# Nanobody variants against a Pelagibacterium luteolum response regulator receiver domain

## The starting interface

The starting design was a 121-residue nanobody directed at a response regulator receiver domain-containing protein from Pelagibacterium luteolum. All structures and binding effects described here came from computation rather than experiment. Residues are numbered sequentially along each chain, without an antibody numbering scheme.

Target sequence: MIRVLYVEDESLLAISVEEVMESEGYRVQLAHDGDEGLELASSFNPQIIVTDYMMPRLDGLSMVRKLREAGVTVPVIVTTAVPEESLSPELQEQYDIYLGKPFTDAEIIDALRRFNVTV

Starting nanobody: QVQLQESGGGLVQAGGSLRLSCAASRSLSLFIAMNWYRQPPGMQRELVATITVNGNTNYADSVKGRFTISRDRARNTVYLQMNSLKPEDTGVYYCNALLWSRRRGDFEQYWGQGTQVTVSS

Predicted structure:
Amino acid sequence: MIRVLYVEDESLLAISVEEVMESEGYRVQLAHDGDEGLELASSFNPQIIVTDYMMPRLDGLSMVRKLREAGVTVPVIVTTAVPEESLSPELQEQYDIYLGKPFTDAEIIDALRRFNVTV
Amino acid sequence: QVQLQESGGGLVQAGGSLRLSCAASRSLSLFIAMNWYRQPPGMQRELVATITVNGNTNYADSVKGRFTISRDRARNTVYLQMNSLKPEDTGVYYCNALLWSRRRGDFEQYWGQGTQVTVSS
């Protein structure tokens, strides 16, 4: 199963989207903020990261930047209500796919399937 | 606490090979990345090779094609296989591991004591 680290601070949304991804055959680990995301990135060893952007303390794109600084190049989907055109070019370098909130079940699954990840 | 211990250094003639080992006191799964650095005589410490948690590797241009970083998760050990050694590869080689620190808001770095590699012409 492809391992997905899902970083989302809204618990009900996180559980709902986790269930959708698991139903499609992904192995999902939730993290509830960017710090937890960084802690779990090593032990869970994700093949894909799905992260919210605006989170307290450590936002999702700052989390990804820290991973990139350590040499980690795992594919990233950012999920956010912030319009993509208002993200700086530096922030846009931190993700591979932008998925605007609100998104459907089909949209998150289609985004995940765009990555050519080997199990 | 995390402890790293390097071994496998020594004196070798140019063109020779050495394998360095770095034993960690904790599971390698704790670290987002592990690195080899070297400090040539009279120079600053420089990054040589990286292996990330997901197995991606990266190398300094000066060692590409000659050095290989690898790991044995069961033995909590990271290796640096050094082939076709040159006198300019002489230096102290250090193992380094990165662990995220929520308190610091940055990676903590753990270092071994270093192992000397001397390549004679």

The nanobody lay across two target helices and their adjoining loops. In CDR1, Ser29 and Leu30 made backbone hydrogen bonds to target Ser42, while Ile32 rested against target Ala41, Ser42, Leu67 and Val72. In CDR2, Thr52 covered target Gly71 and Val72, and Asn56 hydrogen-bonded to target Thr73. In CDR3, Trp100 sat against target Leu38, Leu58 and Lys66, Arg102 formed salt bridges with target Asp33 and Glu39, and Asp106 paired with target Lys66.

Each variant was built on, and compared with, the best design at that point, called the current lead.

## CDR3 and the acidic patch

For the Arg102 to Pro variant, binding was expected to be far weaker than the starting design's. Arginine had offered a positive charge to target Asp33 and Glu39, whereas the proline variant could not be placed reliably on the target. Proline both removes that charge and restricts the backbone, and either could have contributed.

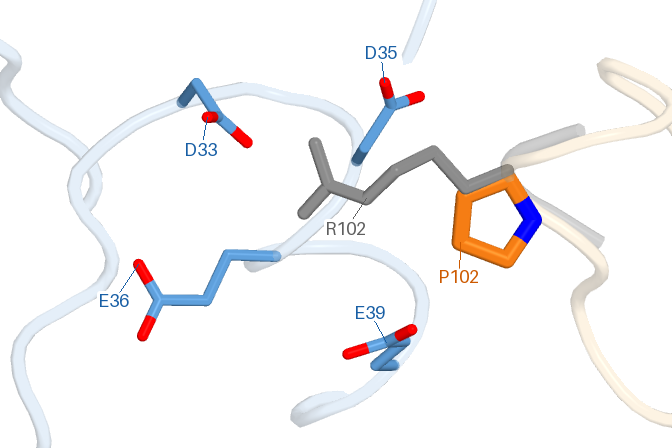
Arg102 to Pro beside target Asp33, Asp35, Glu36 and Glu39, with the old side chain in gray, the new one in orange and target residues in blue. Only one of the repeated predictions is pictured each time, with dashes for its possible hydrogen bonds; the text counts only contacts that most of the models share.

Swapping Leu99 to Arg was predicted to improve binding, and this variant became the current lead. Neither side chain touched the target consistently. Nearby, Arg102 gained packing against target Glu39 and was no longer close to the like-charged target Arg57. The benefit may have been indirect, through the shape or overall charge of CDR3.

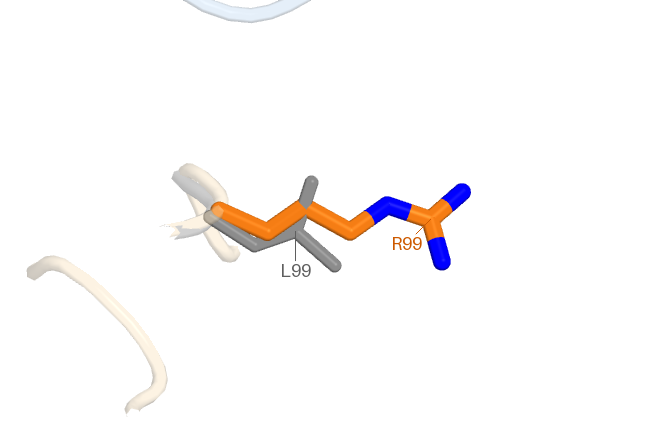
Leu99 to Arg, with no target residue near enough to be drawn.

## CDR1 and CDR2 at the helix ends

Together, Ile32 to Leu and Thr52 to Tyr were a predicted loss for binding. Leu32 exchanged contact with target Leu67 for Ala70, and Tyr52 kept target Gly71 but lost Val72. Asn56 also lost its hydrogen bond to target Thr73, and Trp100 its contact with target Leu58. The large ring may have fitted poorly, although the two swaps could not be separated.

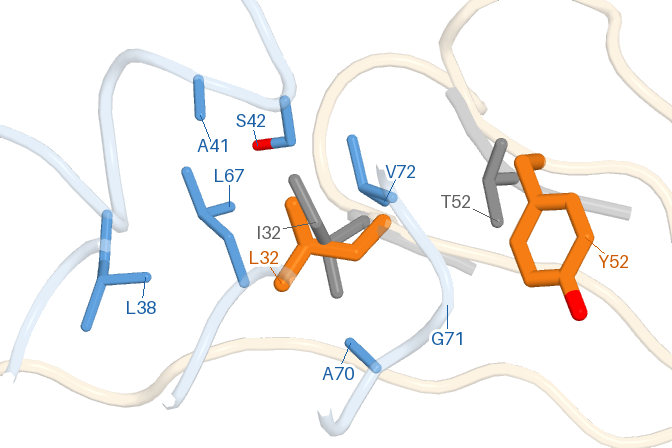
Ile32 to Leu and Thr52 to Tyr, with target Ala41, Ser42, Leu67, Ala70, Gly71 and Val72.

With Ser29 to Pro and Ala33 to Val, expected binding fell far below the current lead's. Pro29 preserved the backbone hydrogen bonds to target Ser42 and Ser43, and Val33 sat more firmly on target Ala70. CDR2 gained backbone hydrogen bonds to target Asn45, while Thr52 lost target Gly71. These contacts did not explain so large a decline.

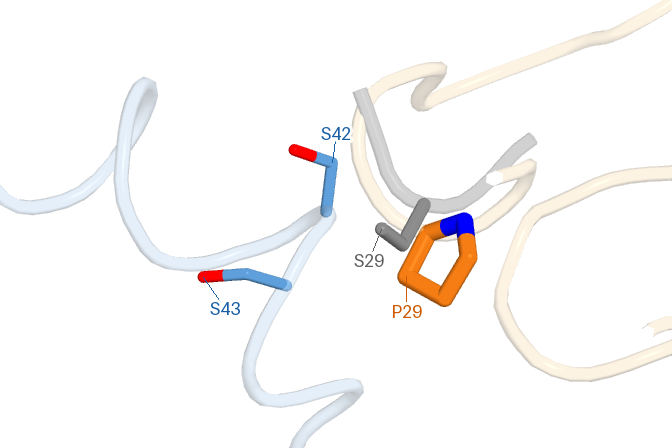
Ser29 to Pro, with target Ser42 and Ser43.

Phe31 to Gln was predicted to impair binding severely. Both residues only grazed target Ser42, but neighboring Ser29 lost its backbone hydrogen bond to that serine. The phenyl ring may therefore have supported the conformation of CDR1 in a way that a flexible, polar side chain could not.

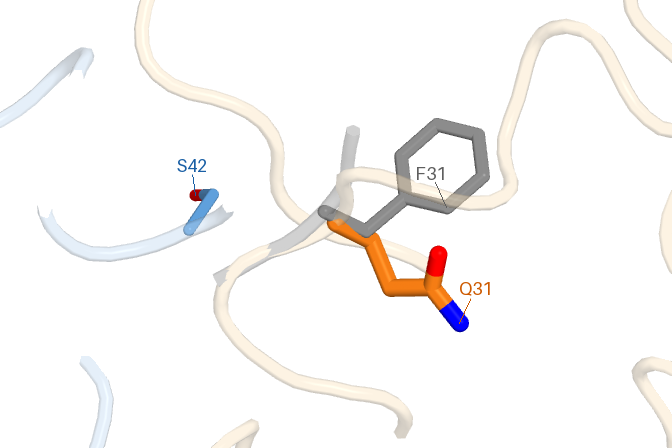
Phe31 to Gln, with target Ser42.

Thr52 to Gln was a computed loss for binding. Glutamine added a hydrogen bond to the backbone of target Gly71 but, like tyrosine, gave up target Val72. Elsewhere, Arg102 lost its packing on target Glu39. Close nonpolar contact with the valine appeared to be worth more than the new polar interaction.

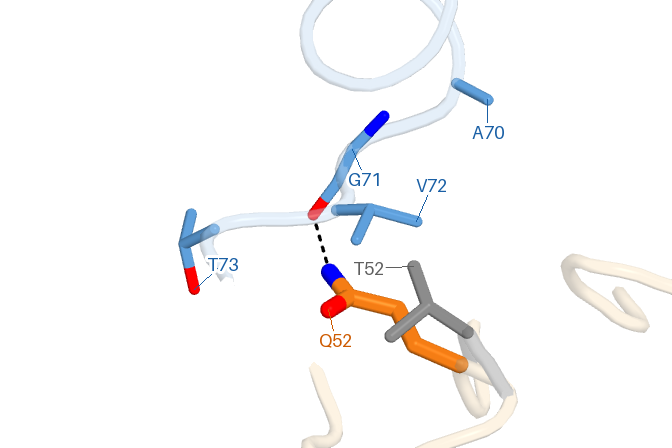
Thr52 to Gln, with target Ala70, Gly71, Val72 and Thr73.

## The Ser42 edge and the acidic patch

For the variant combining Leu30 to Ile with Arg102 to His, binding was predicted to be weaker than the current lead's. Position 30 had only marginal contact with target Ser42 before and after. His102 hydrogen-bonded to target Asp35 but lost arginine's salt bridge to target Asp33 and its packing on Glu39. Shorter and mostly uncharged, histidine plausibly suited this acidic surface less well, though it was not tested alone.

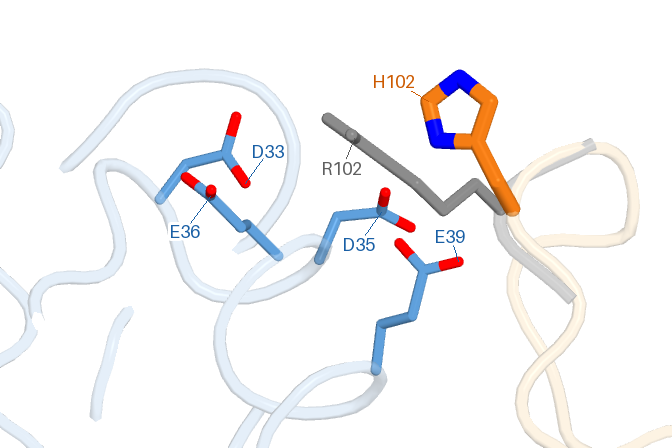
Arg102 to His, with target Asp33, Asp35, Glu36 and Glu39.

Ser29 to Met with Gly105 to Asp was expected to weaken binding greatly. Met29 kept the hydrogen bond to target Ser42, but merely leaned on target Ser43 where serine had made a backbone hydrogen bond. Gly105 had no stable target contact, whereas Asp105 brought a negative charge near target Asp35. Either the missing bond or charge repulsion could have been responsible.

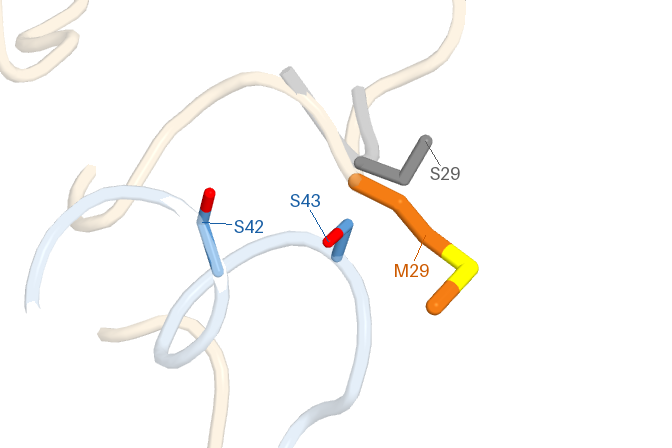
Ser29 to Met, with target Ser42 and Ser43.

## CDR2 along the Gly71–Val74 loop

Asn56 to Leu was roughly binding-neutral in the prediction and was not kept. Asparagine had hydrogen-bonded to the backbone and side chain of target Thr73, while leucine simply rested against that residue. Nonpolar contact may have compensated for the lost bonds.

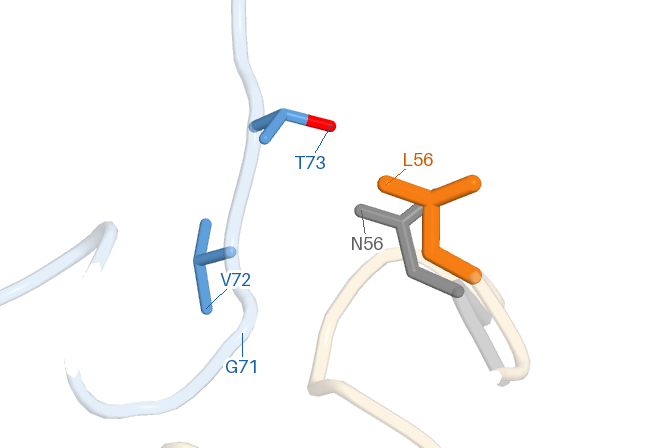
Asn56 to Leu, with target Gly71, Val72 and Thr73.

For the Asn54 to Asp and Thr57 to Ile variant, binding was expected to exceed the current lead's, and both swaps were carried forward. Asn54 had only skimmed the target. Asp54 lay against target Val72 and Val74 and hydrogen-bonded to the backbone of Thr73 and Val74, as well as to the Thr73 side chain. Asn56 shifted its hydrogen bonding from target Thr73 to the Gly71 backbone.

Position 57 had no persistent target contact with either residue. A carboxylate is a good acceptor for backbone amides and hydroxyls, which made Asp54 an attractive explanation, but no variant isolated its effect.

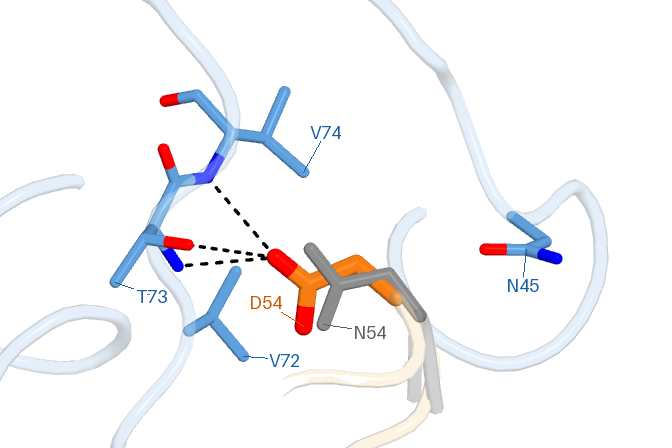
Asn54 to Asp, with target Asn45, Val72, Thr73 and Val74.

## CDR1 beside Ser42

Leu30 to Ile, now on its own, made little difference to predicted binding and was not adopted. Both isomers only brushed target Ser42. This tolerance suggested that His102 had caused the earlier paired loss, although the lead had since changed.

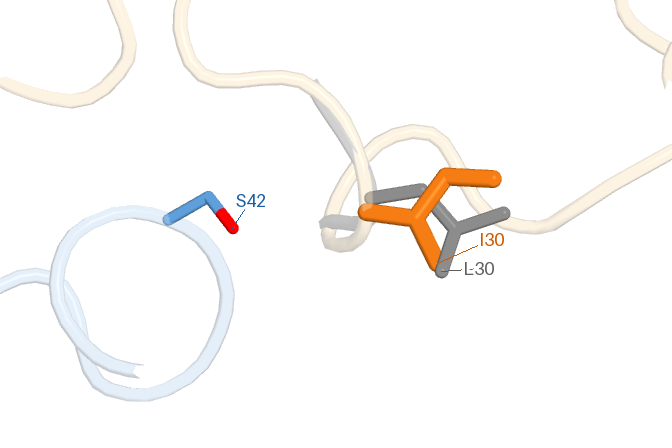
Leu30 to Ile, with target Ser42.

Phe31 to His was a large predicted loss for binding. Contact with target Ser42 remained minimal, but CDR3 changed: Trp100 lost target Leu58 and Asp106 lost its salt bridge to target Lys66, while Arg102 gained packing on target Glu36 and Glu39. As with glutamine, a smaller, more polar residue here seemed to disturb the interface indirectly.

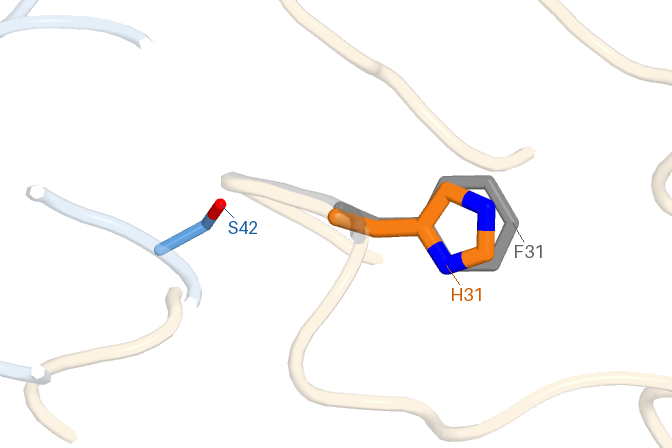
Phe31 to His, with target Ser42.

## The surface around Ala70 and Val72

For the Thr52 to Ala variant, computed binding was stronger than the current lead's, so it became the new lead. Alanine retained threonine's contacts with target Gly71 and Val72. In addition, Ala33 and Leu98 settled onto target Ala70, and Asn56 onto target Thr73. The smaller side chain probably let the surrounding residues approach more closely.

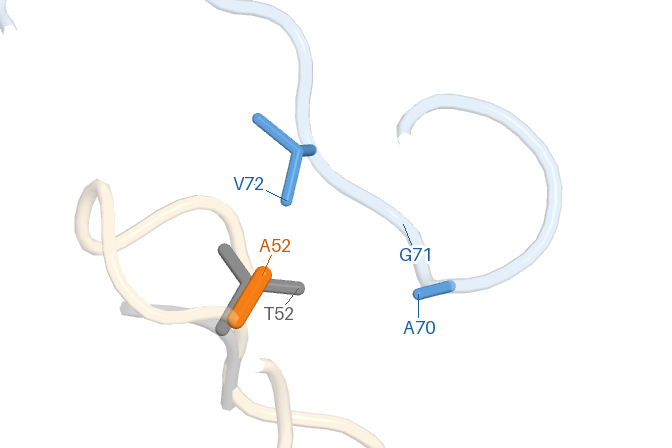
Thr52 to Ala, with target Ala70, Gly71 and Val72.

Ala52 to Leu was predicted to reduce binding sharply. Leucine touched target Gly71 but not Val72, repeating the pattern of tyrosine and glutamine. Ile32 and Ala33 also lost target Ala70, and Ser29 lost its hydrogen bond to target Ser42. Since aromatic, polar and aliphatic replacements all behaved this way, size appeared to be the constraint.

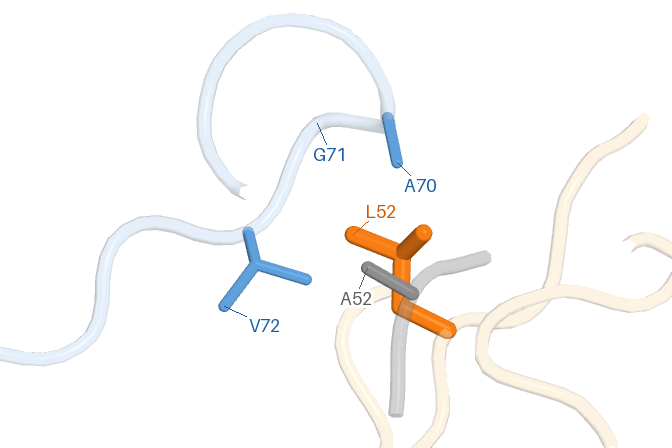
Ala52 to Leu, with target Ala70, Gly71 and Val72.

## Aromatic positions in CDR1 and CDR3

Phe31 to Tyr was predicted to be about neutral for binding, and phenylalanine was retained. Either residue made only glancing contact with target Ser42. Unlike glutamine and histidine, tyrosine preserves the six-membered aromatic ring, consistent with that ring having a structural role in the nanobody.

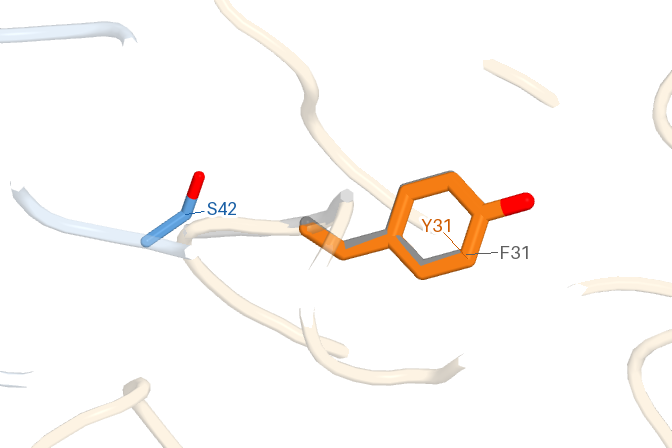
Phe31 to Tyr, with target Ser42.

For the Trp100 to Gly variant, expected binding was much weaker than the current lead's. Tryptophan had hydrogen-bonded to target Asp35 and covered target Leu38, Leu58 and Lys66, whereas glycine scarcely reached target Leu38 and Glu39. Arg102 also switched its salt bridge from target Asp33 to Glu36. The indole probably served both to bury nonpolar surface and to position CDR3.

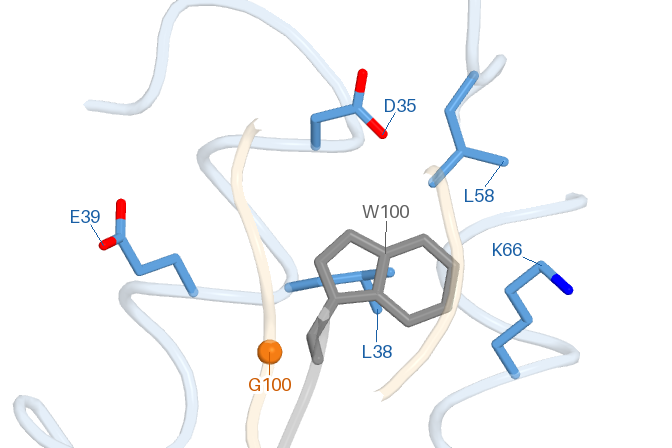
Trp100 to Gly, with target Asp35, Leu38, Glu39, Leu58 and Lys66.

## CDR2 and the base of CDR3

Asn56 to Lys with Arg99 to Leu was expected to impair binding. Lys56 stayed against target Thr73 but lacked asparagine's hydrogen bond to the target Gly71 backbone. Position 99 again had no regular target contact. Reversing the previously favorable arginine swap may have contributed, particularly as position 56 had tolerated leucine, but the effects were not separated.

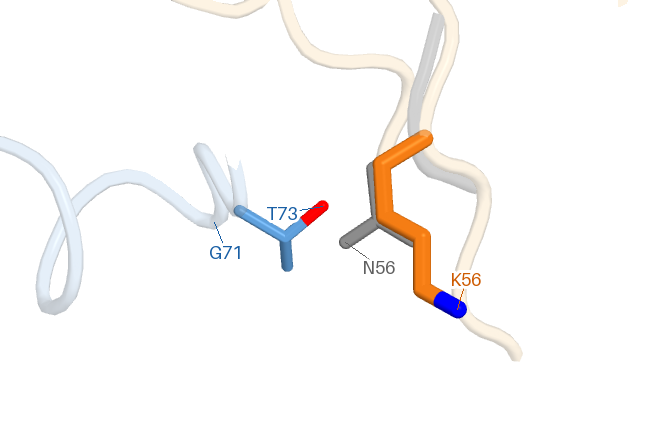
Asn56 to Lys, with target Gly71 and Thr73.

## The resulting design

The best design carried Thr52 to Ala, Asn54 to Asp, Thr57 to Ile and Leu99 to Arg. It was predicted to bind far better than the starting nanobody, with a confidently modelled interface.

Final nanobody: QVQLQESGGGLVQAGGSLRLSCAASRSLSLFIAMNWYRQPPGMQRELVATIAVDGNINYADSVKGRFTISRDRARNTVYLQMNSLKPEDTGVYYCNALRWSRRRGDFEQYWGQGTQVTVSS

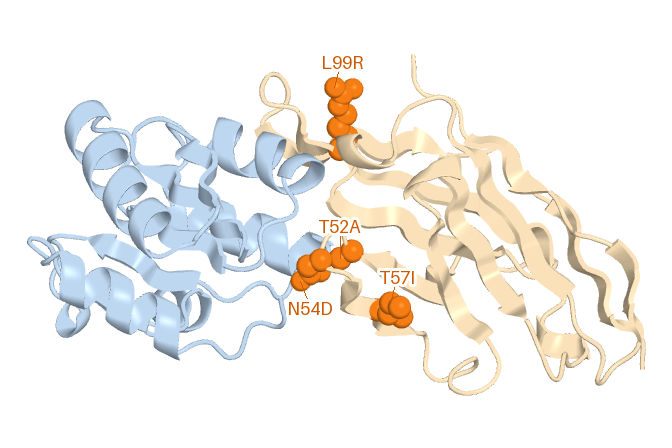
The whole final complex, with the target in pale blue, the nanobody in pale orange and side chains that differ from the start as orange spheres.

## What the target favored

On the CDR3 side, the predictions favored tryptophan at binder position 100, spanning target Leu38, Leu58 and Lys66, and a long, positive arginine at 102 beside target Asp33 and Asp35. Arg99 was preferred to leucine despite having no steady contact. Binder Asp106 and Phe107 remained against target Lys66, though neither was varied.

Along the target's Gly71–Val74 loop, they favored a very small residue at binder position 52, alanine being the best tried. Asp54, introduced together with Ile57, supplied hydrogen bonds to the loop backbone, while position 56 accepted asparagine or leucine. In CDR1, the favored arrangement kept Ser29 bonded to target Ser42 and Ser43, Ile32 on the nonpolar surface around target Leu67 and Val72, and phenylalanine or tyrosine at 31.

The predictions argued against bulk at binder position 52, glutamine or histidine at 31, and removal of Trp100 or Arg102. With less certainty, because these swaps came in pairs, they also disfavored replacing Ser29 or placing a negative charge near target Asp35.